The target is PqqD, the bacterial peptide chaperone of pyrroloquinoline quinone biosynthesis.

Target sequence: MSVDLNSRPRFAAGCRMAENNNQHVLLMPERALRLNGPSLEIVSRCDGKHTVAQIVGELQLLYSKAEPRKVEQDILGYLALLQKERALDFEP

Starting nanobody, numbered sequentially: EVQLVESGGGVVQPGGSLRLSCAASGFTFSSYDMSWVRQAPGKGPEWVSWIMPGEAMLFYADSVKGRFTISRDNSKNTLYLQMNSLRPEDTALYYCARDAGGTAETPDPYSSQGTLVTVSS

Predicted structure:
Amino acid sequence: MSVDLNSRPRFAAGCRMAENNNQHVLLMPERALRLNGPSLEIVSRCDGKHTVAQIVGELQLLYSKAEPRKVEQDILGYLALLQKERALDFEP
Amino acid sequence: EVQLVESGGGVVQPGGSLRLSCAASGFTFSSYDMSWVRQAPGKGPEWVSWIMPGEAMLFYADSVKGRFTISRDNSKNTLYLQMNSLRPEDTALYYCARDAGGTAETPDPYSSQGTLVTVSS
């Protein structure tokens, strides 16, 4: 896996969460990413304090009807995508 | 360069079903979250459903939960929306969006043509 389970994701410079008309978004310098149920739960935990492992474990409990390994794979892929899009930094 | 082409819309009676398709090109489809968005006449866009690449984490708006099913075929770069038990309020222009959690644009007829679904008797 490319994302370190012990790292702590946080919003990259210029990025922040906002709410507009009951729609949660991650604001970035050149665009906004809308946050729905799963992505909202993931991004709201990207506070520089939760490790990736903690995020995975908490969401596996929330999505307990889905296979835990598949939930983990989706979360890791989503975090890697946000890193690639320059929305997140990962602290040791 | 990113292209998304929707199809499968049409006119159906209430209670009917339609299956929408979205053909993707110009990006690594299997790496991106995808969503279906609809815009009814005179209303703003509504995100109806969303799916991660691994297909384990899904989202449905309350207005369609239990009636619509999102799916994807990463080998064909195609996103699907199965719409059952259609109601007149489902009438809208439907379009797909590539998404890292919510970048779906306001409808732009050229860049995302959408497919029209009309539910009426």

None of these binders was made or tested; all structures and binding effects are computed.

## Mutant 1: Ala56Gly

The binder's Ala56, in CDR2, rests against the target's helical Lys70 and Val71, and its backbone hydrogen-bonds to Asp74. On this prediction, Ala56Gly would make binding much weaker. The mutant cannot be placed reliably on the target, perhaps because glycine both removes a packing methyl and loosens the loop. The starting design stays the parent, which only an improvement replaces.

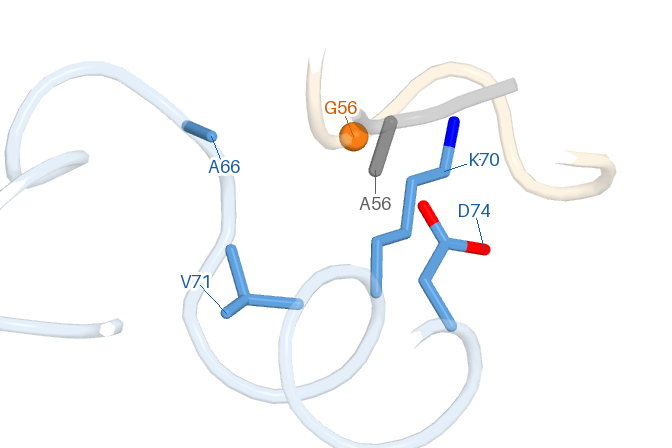
Ala56Gly near target Lys70, Val71 and Asp74, with the old side chain gray, the new orange and target residues blue. Here and below, any dashes link polar atoms that lie close in one sampled model; the discussion ignores those that don't recur across predictions.

## Mutant 2: Met57Arg

Neighboring Met57 lies among target Pro38, Tyr63, Val71, Asp74 and Ile75, also bonding to Asp74 through its backbone. Swap in Met57Arg and the nanobody ends up a far weaker predicted binder. No dependable pose emerges; this largely nonpolar pocket probably resists a buried charge.

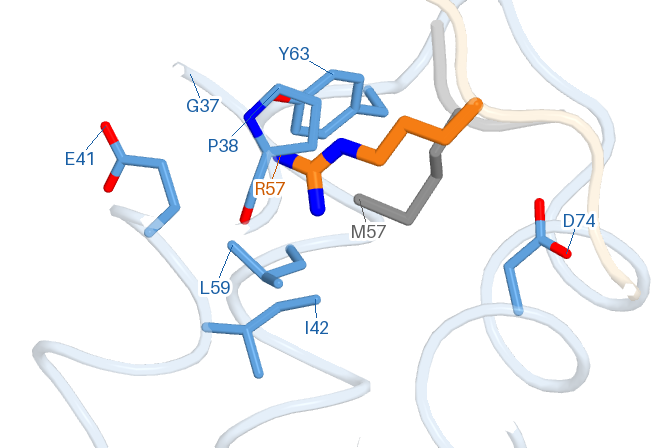
Met57Arg laid onto the parent's pose, near target Pro38, Ile42, Tyr63 and Asp74.

## Mutant 3: Phe59Ile

Phe59, on the strand leaving CDR2, covers target Asn36, Gly37 and Pro38. Taken on its own, Phe59Ile appears to strongly disfavor modelled binding. With the pose uncertain, I can only suggest that a beta-branched side chain fits this turn poorly.

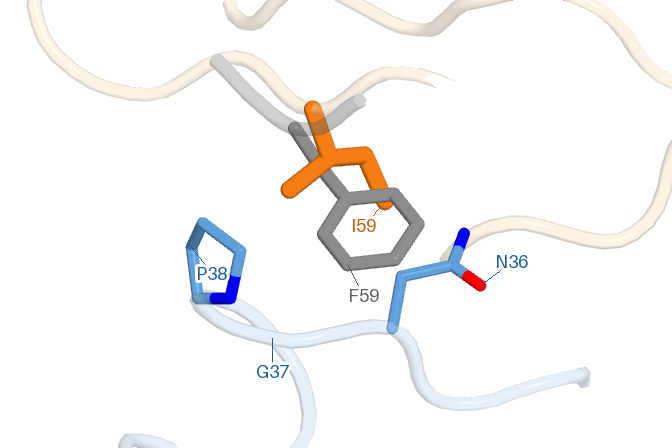
Phe59Ile beside target Asn36, Gly37 and Pro38.

## Mutant 4: Asp99Ile

Asp99, early in CDR3, has no consistent target contact. Here's the takeaway for Asp99Ile: predicted binding deteriorates. The mutant's placement is unreliable, and contacts don't explain the loss.

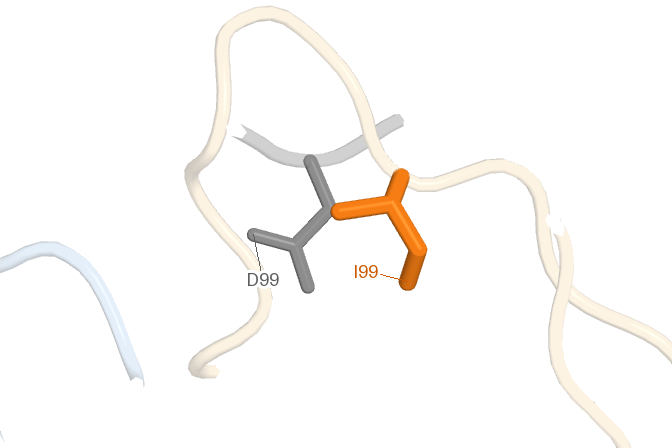
Asp99Ile, with no target residue close enough to draw.

## Mutant 5: Tyr32Val

Tyr32, in CDR1, only grazes target Glu85. If Tyr32Val is introduced, binding is expected to stay about the same. Valine makes no lasting contact, suggesting that the ring contributes little.

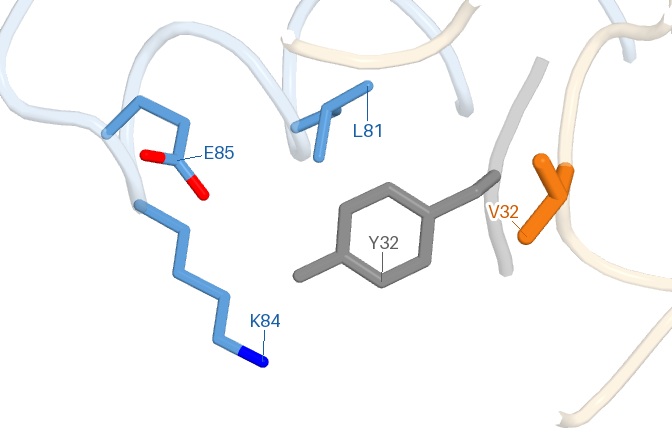
Tyr32Val near target Leu81, Lys84 and Glu85.

## Mutant 6: Met52Tyr

Met52, in CDR2, leans on target Asp74 and Tyr78. For the Met52Tyr variant, the computed strength of binding shrinks sharply. There is no trustworthy pose, but a rigid ring may not fit where flexible methionine follows the helix.

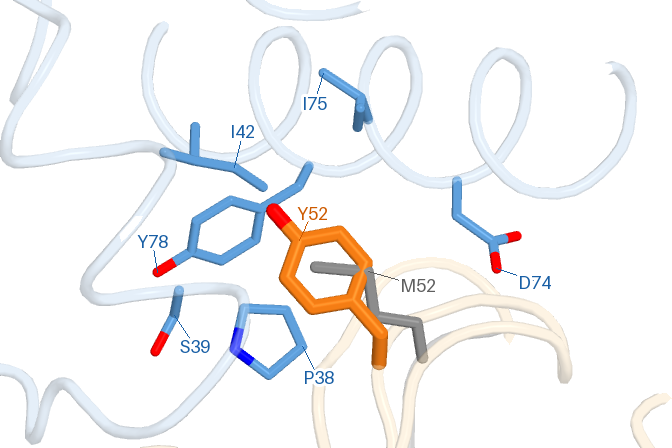
Met52Tyr near target Pro38, Ser39, Asp74 and Tyr78.

## Mutant 7: Ala56Thr

Ala56Thr adds a hydroxyl and a methyl where alanine meets target Lys70 and Val71. On this prediction, the change would make binding weaker. The complex is again uncertain; branching might disturb the backbone's approach to target Asp74.

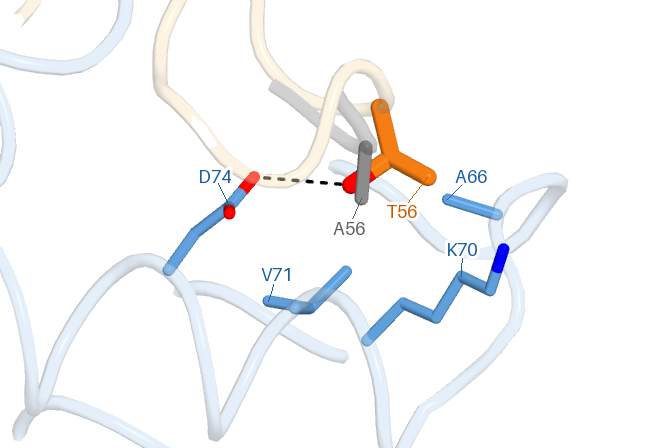
Ala56Thr near target Ala66, Lys70, Val71 and Asp74.

## Mutant 8: Ala104Glu

Ala104, in CDR3, brushes target Arg34. Swap in Ala104Glu and the nanobody is predicted to bind much like the parent. Glutamate skims target Asn20, Gln23, Val25, Ala32 and Arg34, while binder Met57 picks up target Ile42. Such glancing contacts apparently add little, even beside a positive charge, and the change is dropped.

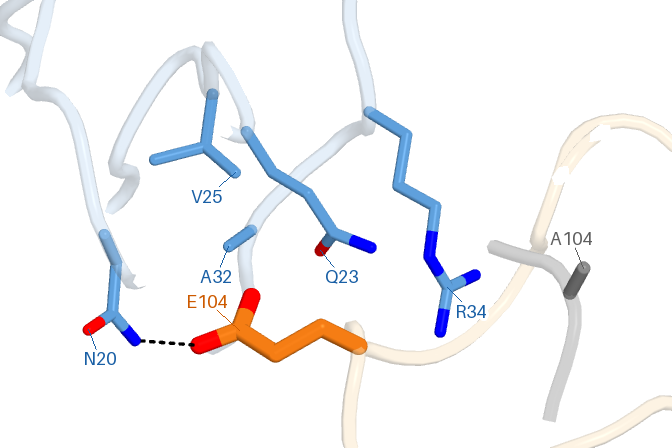
Ala104Glu, with the parent laid onto the new pose, near target Asn20, Gln23 and Arg34.

## Mutant 9: Met57Leu

Met57 occupies the pocket formed by target Pro38, Tyr63, Val71, Asp74 and Ile75. Taken on its own, Met57Leu appears to strongly favor predicted binding, and this mutant becomes the parent.

Leucine keeps the backbone bond to Asp74 and all those neighbors except Ile75. Elsewhere, binder Trp50 gains a hydrogen bond to target Asn36, while Phe59 comes off target Pro38. Leucine is hydrophobic like methionine but less flexible, so it may fill the pocket at a smaller entropic cost.

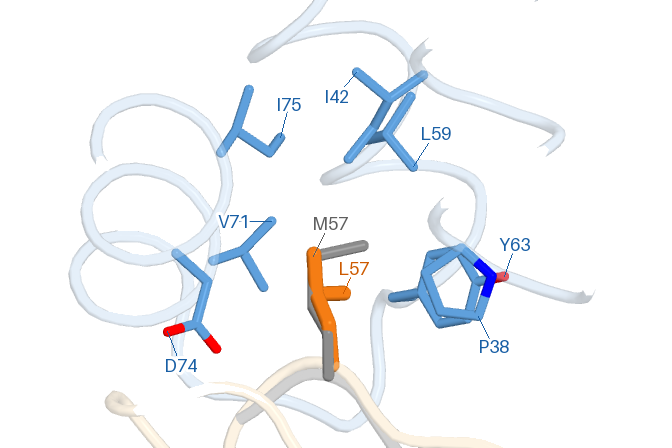
Met57Leu among target Pro38, Tyr63, Val71, Asp74 and Ile75.

## Mutant 10: Ala56Ile

In the new parent, Ala56 still touches target Lys70 and Val71. The takeaway for Ala56Ile is that modelled binding deteriorates badly. Isoleucine retains Lys70 and the backbone bond to Asp74 but loses Val71, and binder Trp50 loses its bond to target Asn36. The extra bulk plausibly nudges the loop out of position.

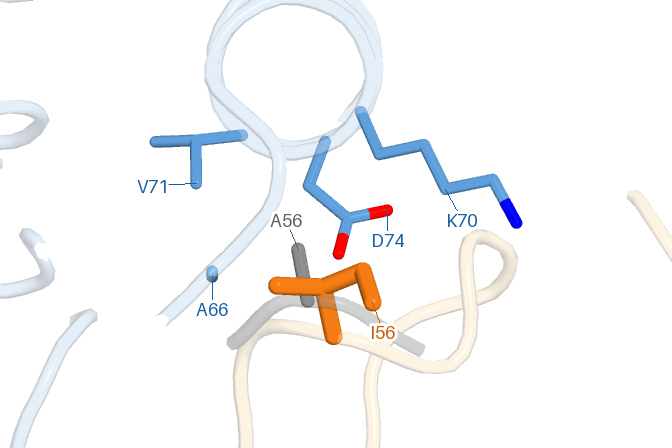
Ala56Ile beside target Lys70, Val71 and Asp74.

## Mutant 11: Trp50Leu

Trp50, at the base of CDR2, hydrogen-bonds to target Asn36 and lies against Pro38 and Ser39. If Trp50Leu is introduced, binding is expected to weaken greatly. Leucine finds no stable contact, and a backbone-to-backbone bond between binder Gly102 and target Arg34 disappears. The indole's reach and hydrogen-bond donor probably both matter.

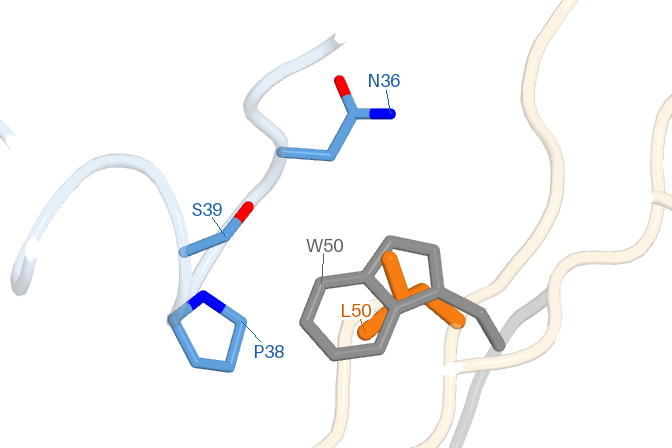
Trp50Leu near target Asn36, Pro38 and Ser39.

## Mutant 12: Asp33Met

Asp33, in CDR1, only just reaches target Tyr78 in this parent. For the Asp33Met variant, the predicted strength of binding grows, so it is carried forward alongside Leu57.

Methionine touches Tyr78 just as lightly, though the backbone of binder Gly102 gains a hydrogen bond to target Arg34. Local contacts don't explain the gain; removing a charge near a nonpolar helix face may lower the cost of shedding water.

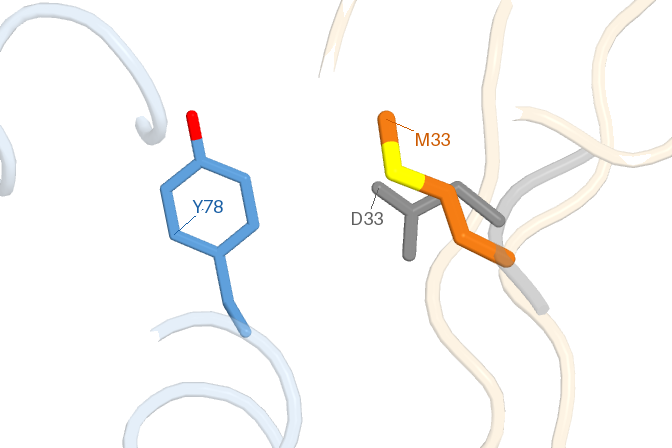
Asp33Met beside target Tyr78.

## Mutant 13: Ala56Tyr

Ala56Tyr puts a ring where alanine contacts target Lys70 and Val71. On this prediction, it would make binding weaker. Tyrosine keeps Lys70 and the Asp74 bond but loses Val71, and binder Gly102 gives up its new bond to Arg34. Binder Tyr32, Met33 and Met52 gain packing against target Leu81, Tyr78 and Ser39, respectively, apparently without compensating.

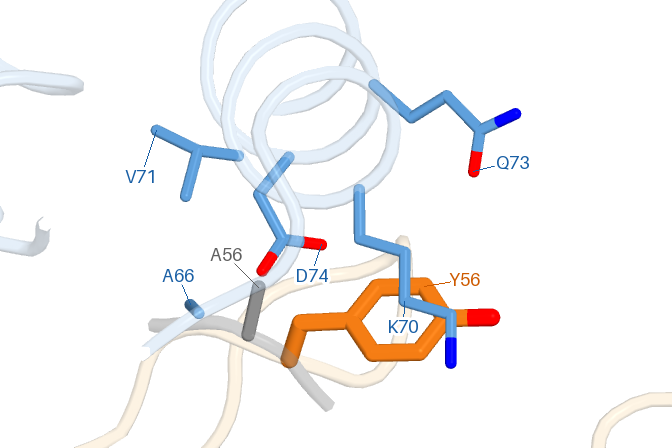
Ala56Tyr near target Lys70, Val71, Gln73 and Asp74.

## Mutant 14: Ala56Val

Besides touching target Lys70 and Val71, Ala56 offers its backbone to Asp74. Swap in Ala56Val and the nanobody ends up a weaker predicted binder. Valine keeps both packing partners and adds target Ala66, but the Asp74 hydrogen bond goes. Only alanine, of the residues tried, seems to satisfy Val71 and Asp74 together.

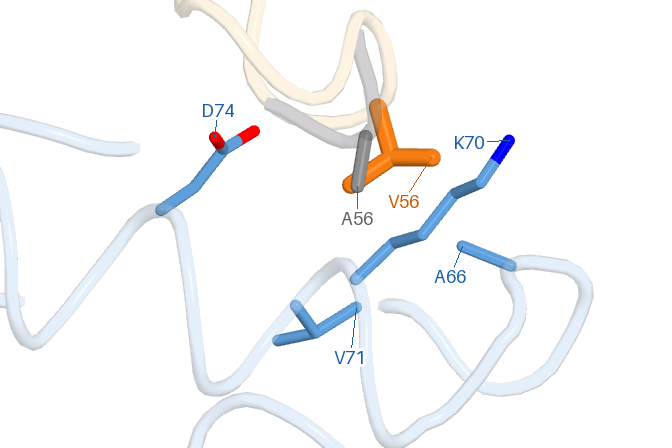
Ala56Val near target Ala66, Lys70, Val71 and Asp74.

## Mutant 15: Leu57Val

The parent's Leu57 sits against target Pro38, Tyr63 and Asp74. Taken on its own, Leu57Val appears to heavily disfavor computed binding. Valine keeps the backbone bond to Asp74 but trades Tyr63 for Val71. Binder Phe59 gains target Gly37, while Gly102 loses a bond to target Arg34. Valine is probably too short to fill the pocket.

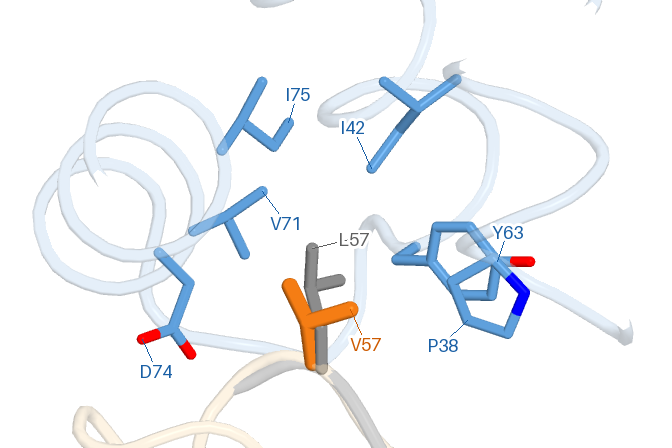
Leu57Val among target Pro38, Tyr63, Val71 and Asp74.

## Mutant 16: Phe59Asn

The parent's Phe59 now rests only on target Asn36. Here's the takeaway for Phe59Asn: predicted binding improves, giving a new parent.

Asparagine hydrogen-bonds to Asn36 and packs against both it and Pro38. Binder Trp47 also reaches Asn36, although Leu57 loses target Tyr63. A compact amide likely suits this polar loop because it supplies a hydrogen bond that neither phenylalanine nor isoleucine can.

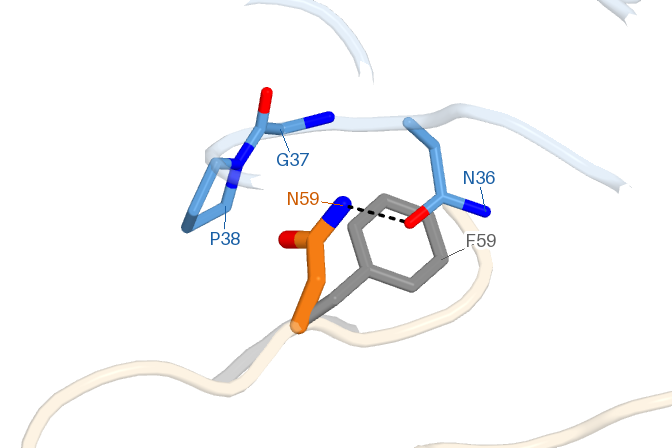
Phe59Asn beside target Asn36, Gly37 and Pro38.

## Mutant 17: Trp50Glu

The binder's Trp50 still bonds to target Asn36 and covers Pro38 and Ser39. If Trp50Glu is introduced, binding is expected to weaken severely. Glutamate touches Asn36 and Pro38 and hydrogen-bonds to Ser39's side chain and backbone, but the binder shifts.

Binder Met33 trades target Leu81 for Ser39, and Met52 gains Pro38 and Ser39. Meanwhile, binder Trp47 leaves target Arg34, and Glu55 loses its backbone bond to target Asp74. The new polar bonds seemingly cannot replace a broad ring that seats the surrounding interface.

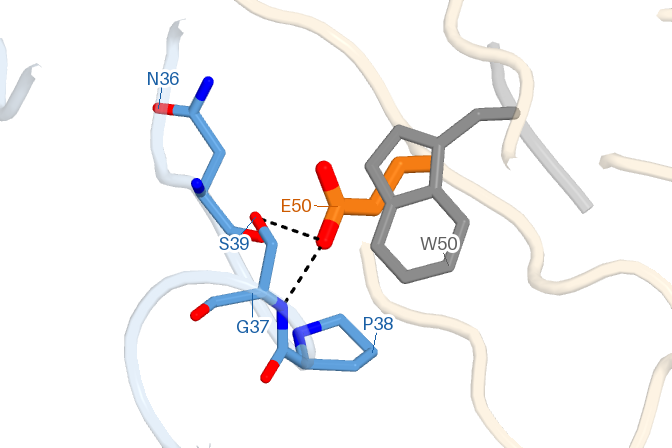
Trp50Glu near target Asn36, Gly37, Pro38 and Ser39.

## What this target wants

The best design combines Asp33Met, Met57Leu and Phe59Asn, and is predicted to bind far better than the start, with a confidently modelled interface.

Final sequence: EVQLVESGGGVVQPGGSLRLSCAASGFTFSSYMMSWVRQAPGKGPEWVSWIMPGEALLNYADSVKGRFTISRDNSKNTLYLQMNSLRPEDTALYYCARDAGGTAETPDPYSSQGTLVTVSS

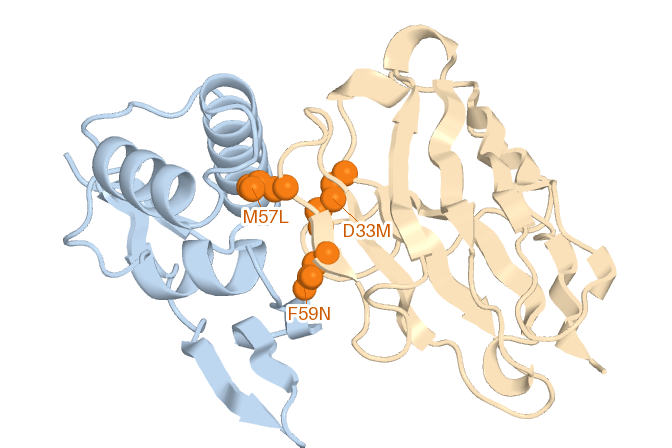
The final complex, with the target pale blue, the binder pale orange and side chains that differ from the start as orange spheres.

The predictions favor an interface built around CDR2, with the backbone of binder residues 54 to 57 hydrogen-bonding to target Asp74. They prefer alanine at 56 against target Lys70 and Val71, leucine at 57 in the nonpolar pocket, and flexible methionine at 52 along the helix.

Around target Asn36 and Pro38, they favor side chains that both pack and hydrogen-bond: tryptophan at 50 and asparagine at 59. Methionine is preferred to aspartate at 33, near target Leu81, while binder Trp47 and the Gly102 backbone hold target Arg34.

They argue against glycine or larger side chains at 56, arginine or valine at 57, tyrosine at 52, isoleucine at 59 or 99, and leucine or glutamate at 50. Extra contacts are a poor guide to predicted binding when they come at the expense of the backbone hydrogen bonds.